Edits to a minibinder against a YafQ family toxin

The target is the type II toxin-antitoxin system YafQ family toxin from Agrilactobacillus fermenti.

Target sequence: MIIKRANSFKRQYKKLKKSGYNMTLLDQAIAAVYYNDRPILKKLKDHPLRGKFNGDRELHIQGDWLLRYNIDADRLTLLLLATGTHRNVLGIE

Starting binder: NDDDDDDEGEAEDELEQTKLSISVAALHLQRRLARNASPSHRTLRRQRDNVIAQLAILNSPDMVRFFRYDANYGKVKARGESLLAQVEALLAQ

Structure prediction before any mutation:
Amino acid sequence: MIIKRANSFKRQYKKLKKSGYNMTLLDQAIAAVYYNDRPILKKLKDHPLRGKFNGDRELHIQGDWLLRYNIDADRLTLLLLATGTHRNVLGIE
Amino acid sequence: NDDDDDDEGEAEDELEQTKLSISVAALHLQRRLARNASPSHRTLRRQRDNVIAQLAILNSPDMVRFFRYDANYGKVKARGESLLAQVEALLAQ
């Protein structure tokens, strides 16, 4: 499976890193998605999204910190779409 | 030609992609070993092949040209080399 990063994810990743967030927690969440680590995914409340983001999934890294992603089974691709606050990830407000 | 000015930016993006690929594999292996559950030899071979490919990217002329004195590049390369050695040791068991 190939990992691809959307431009919004790349920008948000850099912003969180500059702000002093523990980026190891994000990398751990990505590893859990990549290897389908069910116990970790359950702990992080991984779930499907509906409506505007139908087909995407999200999980909670800690506090208000989310990861939104999509798995394209046809291309065997994990697409990292957005990370950060609910506002940054879901476009709320 | 302005294309040359973008080459370092592309190499930096590839460095971050490589870092993520190595981190995801290293974190998976760390978690499996902490649970006394070594990955299958099939998984270990996939991780070995992936790390070899990532190290080849890190050793490419553009990566060396732009990042040979960069501390982040050095850490990523060292982590990849350590992961490769660990995966090969497990495969030899």

All structures and binding outcomes here come from computed predictions of the interface, not from measurement.

The first mutant, E16K/L27V, takes the starting binder as its reference. Binder Glu16 grazes target Arg5 and Tyr13, while Leu27 rests against target Asp27 and Gln28. The predicted effect on binding is strongly unfavorable. Lys16 sits near target Lys14, and Val27 trades target Asp27 for Ala31. Charge repulsion and shorter reach may both contribute.

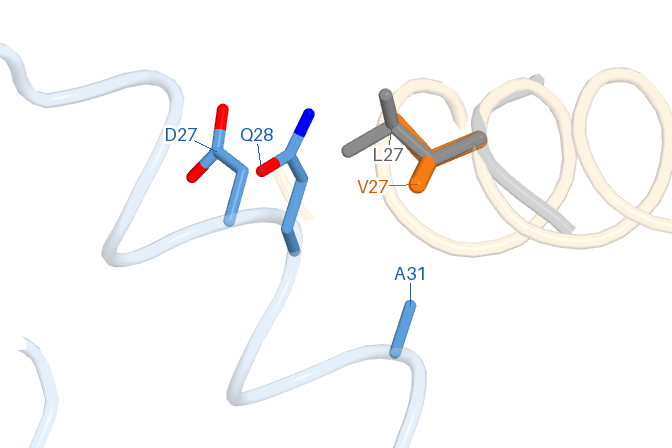
L27V beside target Asp27, Gln28 and Ala31, with the old side chain gray, the new one orange and target residues blue. Each close-up shows one of several predicted models, with close polar atoms joined by dashes; a bond that most other predictions lack is treated as absent in the text.

D13S/H28Y changes Asp13, which forms salt bridges with target Arg5 and Lys10, and His28, which lies against target Tyr35. With these edits, the binder is expected to bind much worse. Tyr28 keeps the ring contact, but Ser13 replaces the bridges with hydrogen bonds, probably a poorer match for this basic patch.

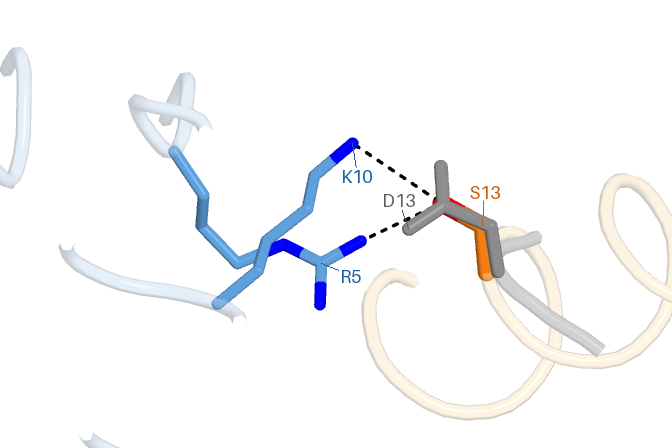
D13S with target Arg5 and Lys10.

L27A/N50T shortens Leu27, over target Asp27 and Gln28, and replaces Asn50, which has no stable target contact. In this mutant, the modelled interaction is greatly weakened. Ala27 reaches only target Gln28 and Thr50 stays unengaged, suggesting that lost packing is the cost.

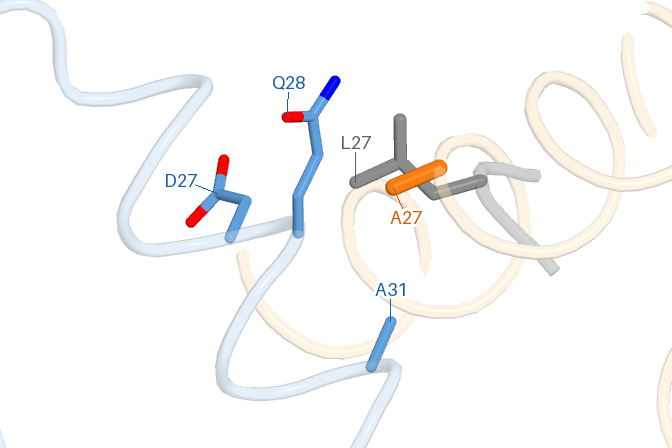
L27A with target Asp27, Gln28 and Ala31.

D13E/R31K conserves charge at Asp13, facing the basic patch, and Arg31, which bridges to target Asp37 and touches Ile40. The computed effect is strongly unfavorable. Glu13 adds a bridge to target Lys14, Lys31 keeps only Ile40, and binder Gln47 loses its hydrogen bond to target Tyr35. Side-chain geometry may matter as well as charge.

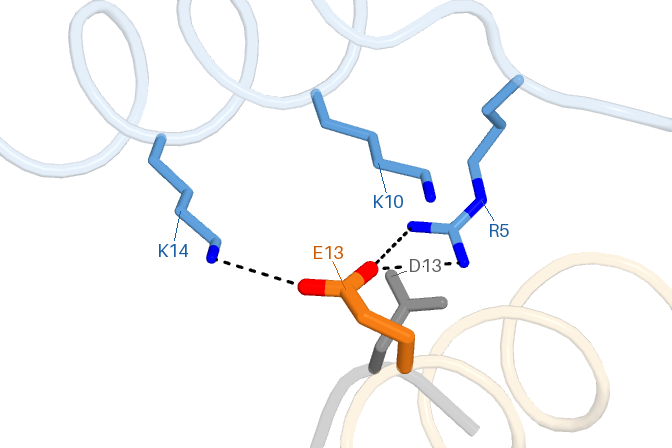
D13E with target Arg5, Lys10 and Lys14.

L20V/R31K shortens Leu20, set against target Arg5 and Ile30, and repeats the edit beside target Asp37. The binder is predicted to bind far worse. No reliable pose emerges, so new contacts cannot be assigned, though valine may underfill the leucine's site.

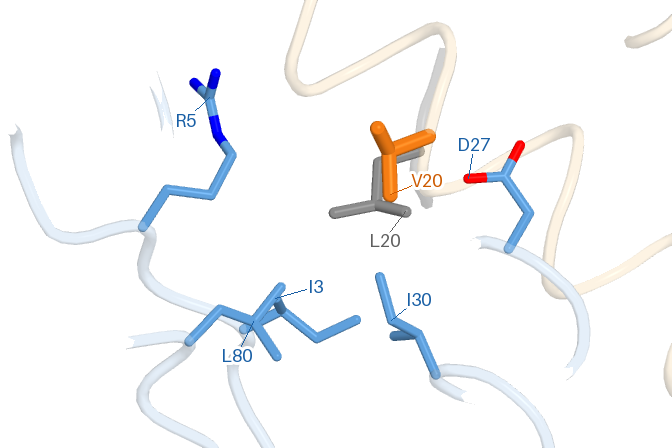
L20V overlaid on the reference pose, with target Ile3, Arg5, Asp27, Ile30 and Leu80.

Q17E/R31K pairs the same lysine with an edit at Gln17, which hydrogen-bonds to target Arg5 and the Ile3 backbone. The modelled interaction is much weaker. Glu17 bridges to target Lys4 and bonds to the Arg5 backbone, while Lys31 again lacks Asp37. The Ile3 bond disappears, perhaps because glutamate lacks glutamine's amide donor.

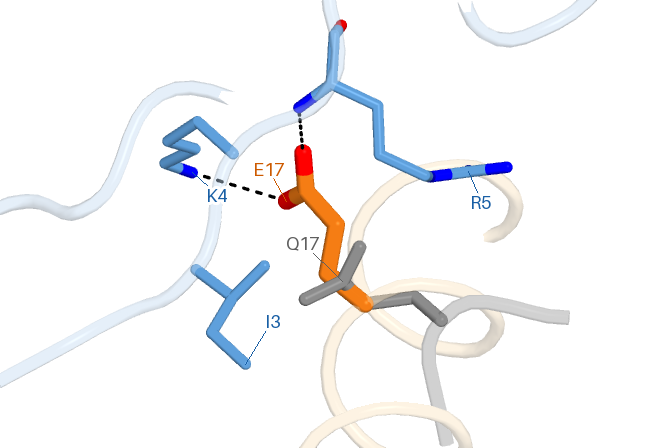
Q17E with target Ile3, Lys4 and Arg5.

S23L/R35Q alters Ser23 and Arg35, which brush target Asp27 and Asp37, respectively. The predicted effect is highly unfavorable. Leu23 presses against Asp27, Gln35 has no lasting contact, and binder Gln47 loses its bond to target Tyr35. Covering a carboxylate with a nonpolar group may be costly.

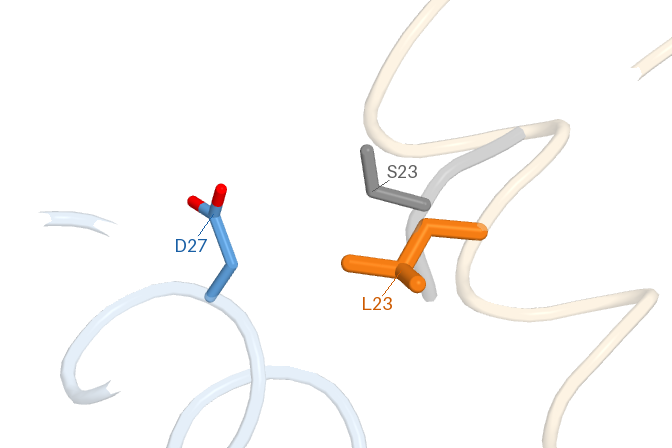
S23L with target Asp27.

Q17L/R31Y replaces the amide bonded to target Ile3 and Arg5 and the arginine paired with target Asp37. With both in place, binding is expected to be far worse. Leu17 touches Ile3 and Arg5 without hydrogen bonds, Tyr31 contacts only target Ile40, and binder Asp13 loses its Arg5 bridge. The combined polar losses are a plausible cause.

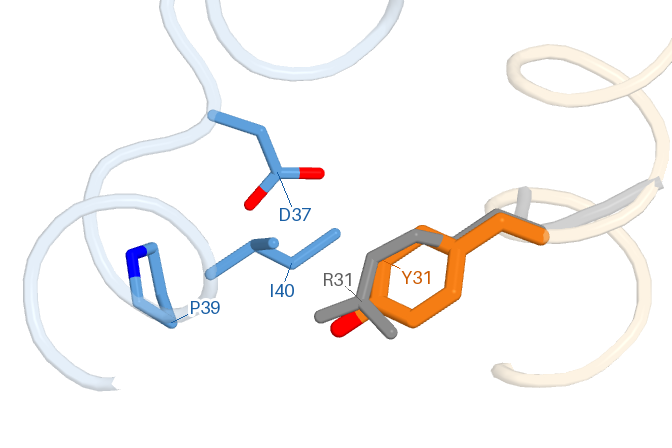
R31Y with target Asp37, Pro39 and Ile40.

D13S/L20F removes the charge facing target Arg5 and Lys10 and enlarges the leucine against Arg5 and Ile30. The computed interaction is severely weakened. The binder's placement is uncertain, so lost charge pairing and crowding by the ring remain conjectures.

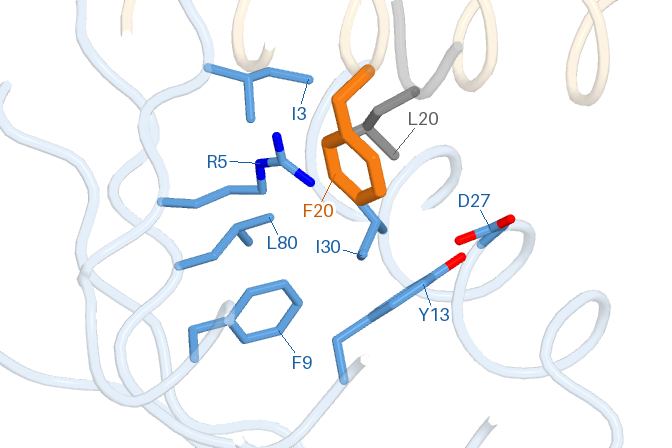
L20F with target residues including Ile3, Arg5, Phe9, Tyr13 and Ile30.

Q17D/L27T shortens Gln17, bonded to target Ile3 and Arg5, and Leu27, against target Asp27 and Gln28. The predicted effect is strongly unfavorable. Asp17 bridges to Arg5 but loses the Ile3 backbone bond, and Thr27, like valine, exchanges target Asp27 for Ala31. Both may be too short for the original contacts.

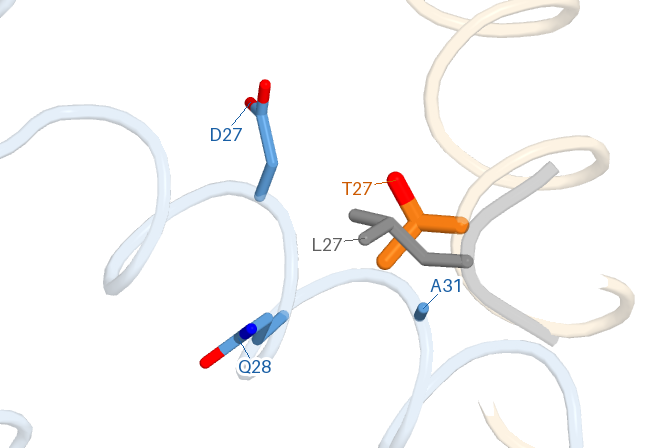
L27T with target Asp27, Gln28 and Ala31.

L20Y/V24S adds hydroxyls at Leu20, beside target Arg5 and Ile30, and Val24, nestled among target Ile30, Ala31, Tyr34 and Tyr35. The binder is expected to bind much worse. It has no dependable pose, possibly because this largely nonpolar surface accommodates polar groups poorly.

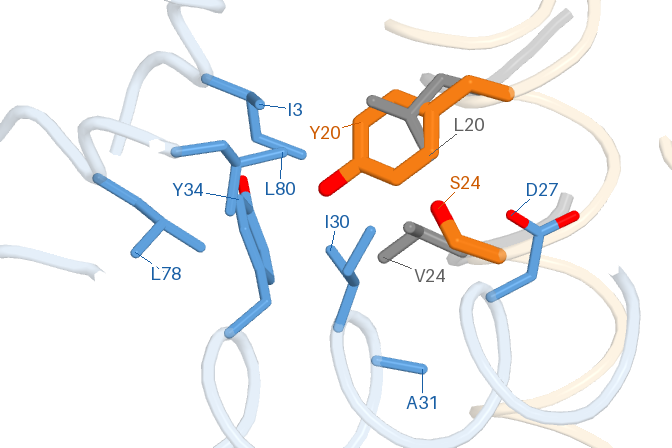
L20Y/V24S overlaid on the reference pose, with target residues including Ile3, Ile30, Ala31 and Tyr34.

Q17H/H28Y edits the glutamine bonded to target Ile3 and Arg5 and the histidine against target Tyr35. In this mutant, the modelled interaction is weakened. His17 keeps the Ile3 backbone bond but loses Arg5, while Tyr28 still meets Tyr35. Either the lost contact or the larger ring could be responsible.

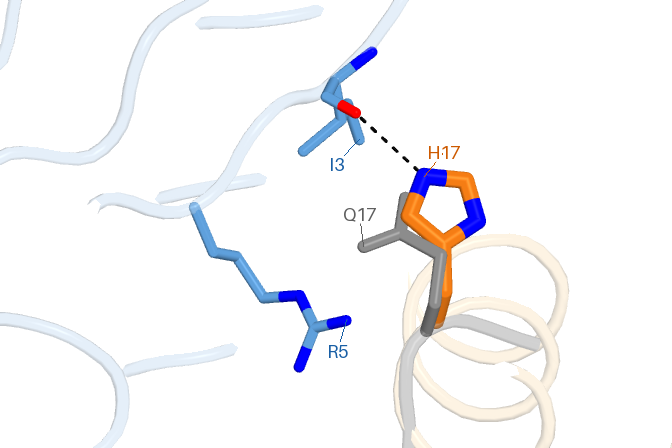
Q17H with target Ile3 and Arg5.

D4E/R46H changes Asp4 in the binder's first helix and Arg46 in its second, neither in steady contact with the target. The predicted effect is favorable, and this mutant becomes the reference. Glu4 remains unengaged, His46 settles against target Tyr34, and binder Val24 gains target Ile3. The ring contact is a plausible explanation, although the edits are not tested separately.

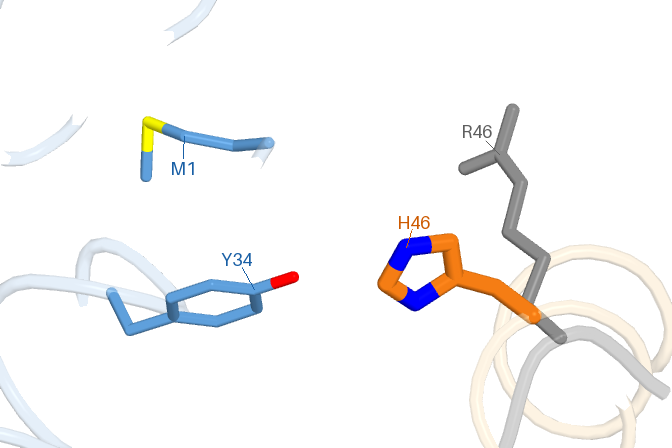
R46H with target Met1 and Tyr34.

K19L/L27M replaces Lys19, close to the like-charged target Lys17, and Leu27, on target Asp27 and Gln28. The binder is predicted to bind far worse than the new reference. Leu19 makes no stable contact and Met27 keeps both partners. Binder Val24 loses target Ile3, while Glu16 gains bridges to target Arg5 and Lys14. These contacts do not explain so large a decline.

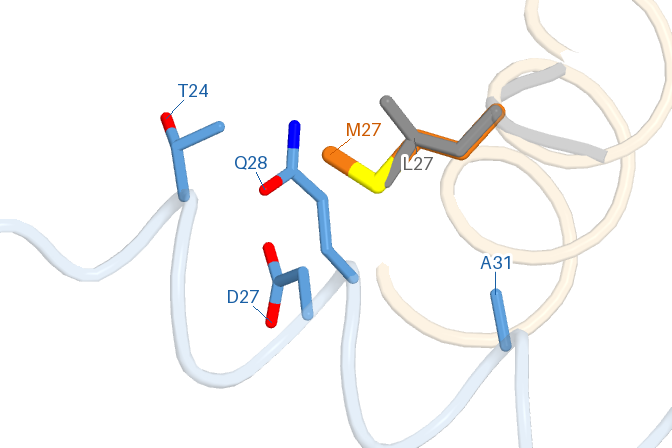
L27M with target Thr24, Asp27, Gln28 and Ala31.

K19E/A25H reverses the charge near target Lys17 and enlarges Ala25, which scarcely reaches target Tyr35. The modelled interaction is strengthened, and both edits join the reference. Glu19 bridges to Lys17, and His25 lies against target Tyr34 and Tyr35, hydrogen-bonding to the latter. Binder Glu16 also bridges to target Arg5 and Lys14, and Ser23 bonds to target Asp27, though some packing is lost elsewhere. Charge complementarity and the added ring may both help.

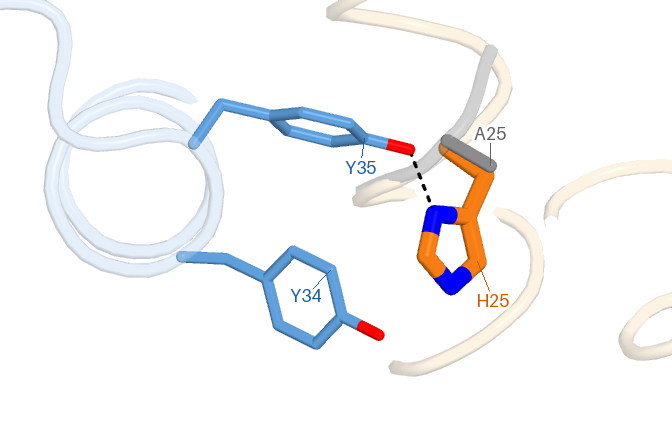
A25H with target Tyr34 and Tyr35.

H28Q/R31L changes His28, against target Tyr35, and Arg31, which bridges to target Asp37 and touches Ile40. The computed effect is roughly neutral, and the reference stands. Gln28 keeps Tyr35, while Leu31 only skims Asp37 and Ile40. The bridge thus seems dispensable here, which cautions against blaming its loss for the earlier declines.

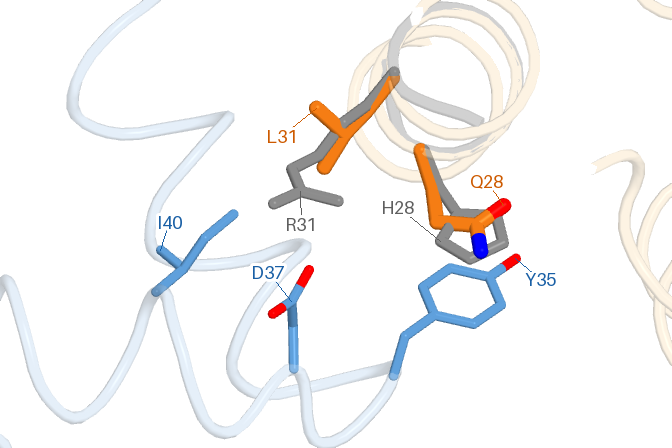
H28Q/R31L with target Tyr35, Asp37 and Ile40.

D13E/V24K lengthens the acid paired with target Arg5 and Lys10 and replaces Val24, now among target Ile3, Ile30, Ala31 and Tyr34. Binding is expected to be much worse. The complex cannot be modelled with confidence, but burying a lysine among these residues is probably costly.

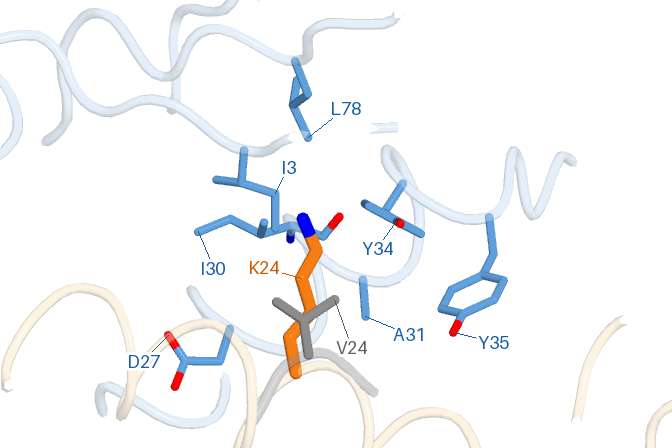
V24K overlaid on the reference pose, with target residues including Ile3, Ile30, Ala31 and Tyr34.

Q17H/T43I changes Gln17, bonded to target Ile3 and Arg5, and Thr43, in marginal contact with target Tyr35. The predicted interaction is essentially preserved, and the reference is retained. His17 keeps the Ile3 backbone bond and still touches Arg5, while Ile43 remains peripheral. Histidine apparently covers the glutamine's main role in this setting.

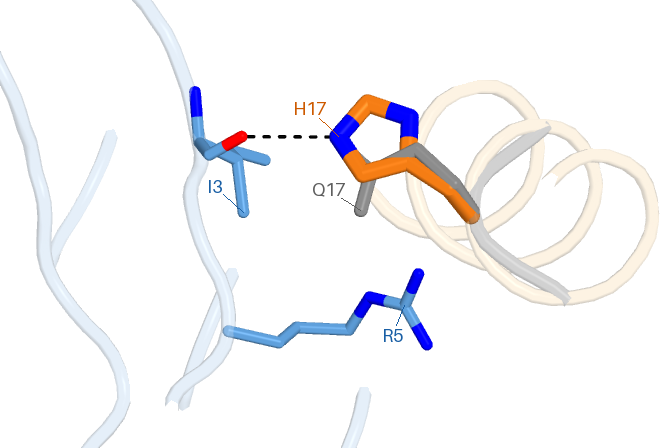
Q17H with target Ile3 and Arg5.

The best design overall carries D4E/K19E/A25H/R46H and is predicted to bind far better than the starting binder. Its interface is confidently modelled, with binder His46 now hydrogen-bonded to target Tyr34.

Final sequence: NDDEDDDEGEAEDELEQTELSISVHALHLQRRLARNASPSHRTLRHQRDNVIAQLAILNSPDMVRFFRYDANYGKVKARGESLLAQVEALLAQ

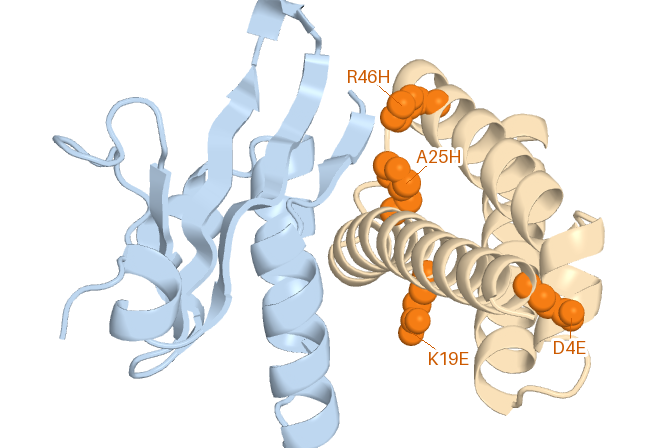
The final complex, with the target pale blue, the binder pale orange and side chains that differ from the start as orange spheres.

The predictions favor a binder whose first helix carries most of the interface, although paired edits make each positional preference an inference. Acidic Asp13, Glu16 and Glu19 complement target Arg5, Lys10, Lys14 and Lys17. Binder position 17 appears to need a hydrogen bond to the target Ile3 backbone, from glutamine or possibly histidine. Leu20, Val24 and Leu27 supply closely fitted aliphatic packing, and small, polar Ser23 suits target Asp27. Target Tyr34 and Tyr35 favor partners that pack or hydrogen-bond, here His25, His28, His46 and Gln47. Binder positions 28 and 31 tolerate glutamine and leucine together.

In the binder, the predictions argue against replacing Asp13, placing lysine opposite the basic patch, losing the backbone bond from position 17, reshaping Leu20 or Leu27, adding nonpolar bulk at 23, and putting polar or charged groups at 24.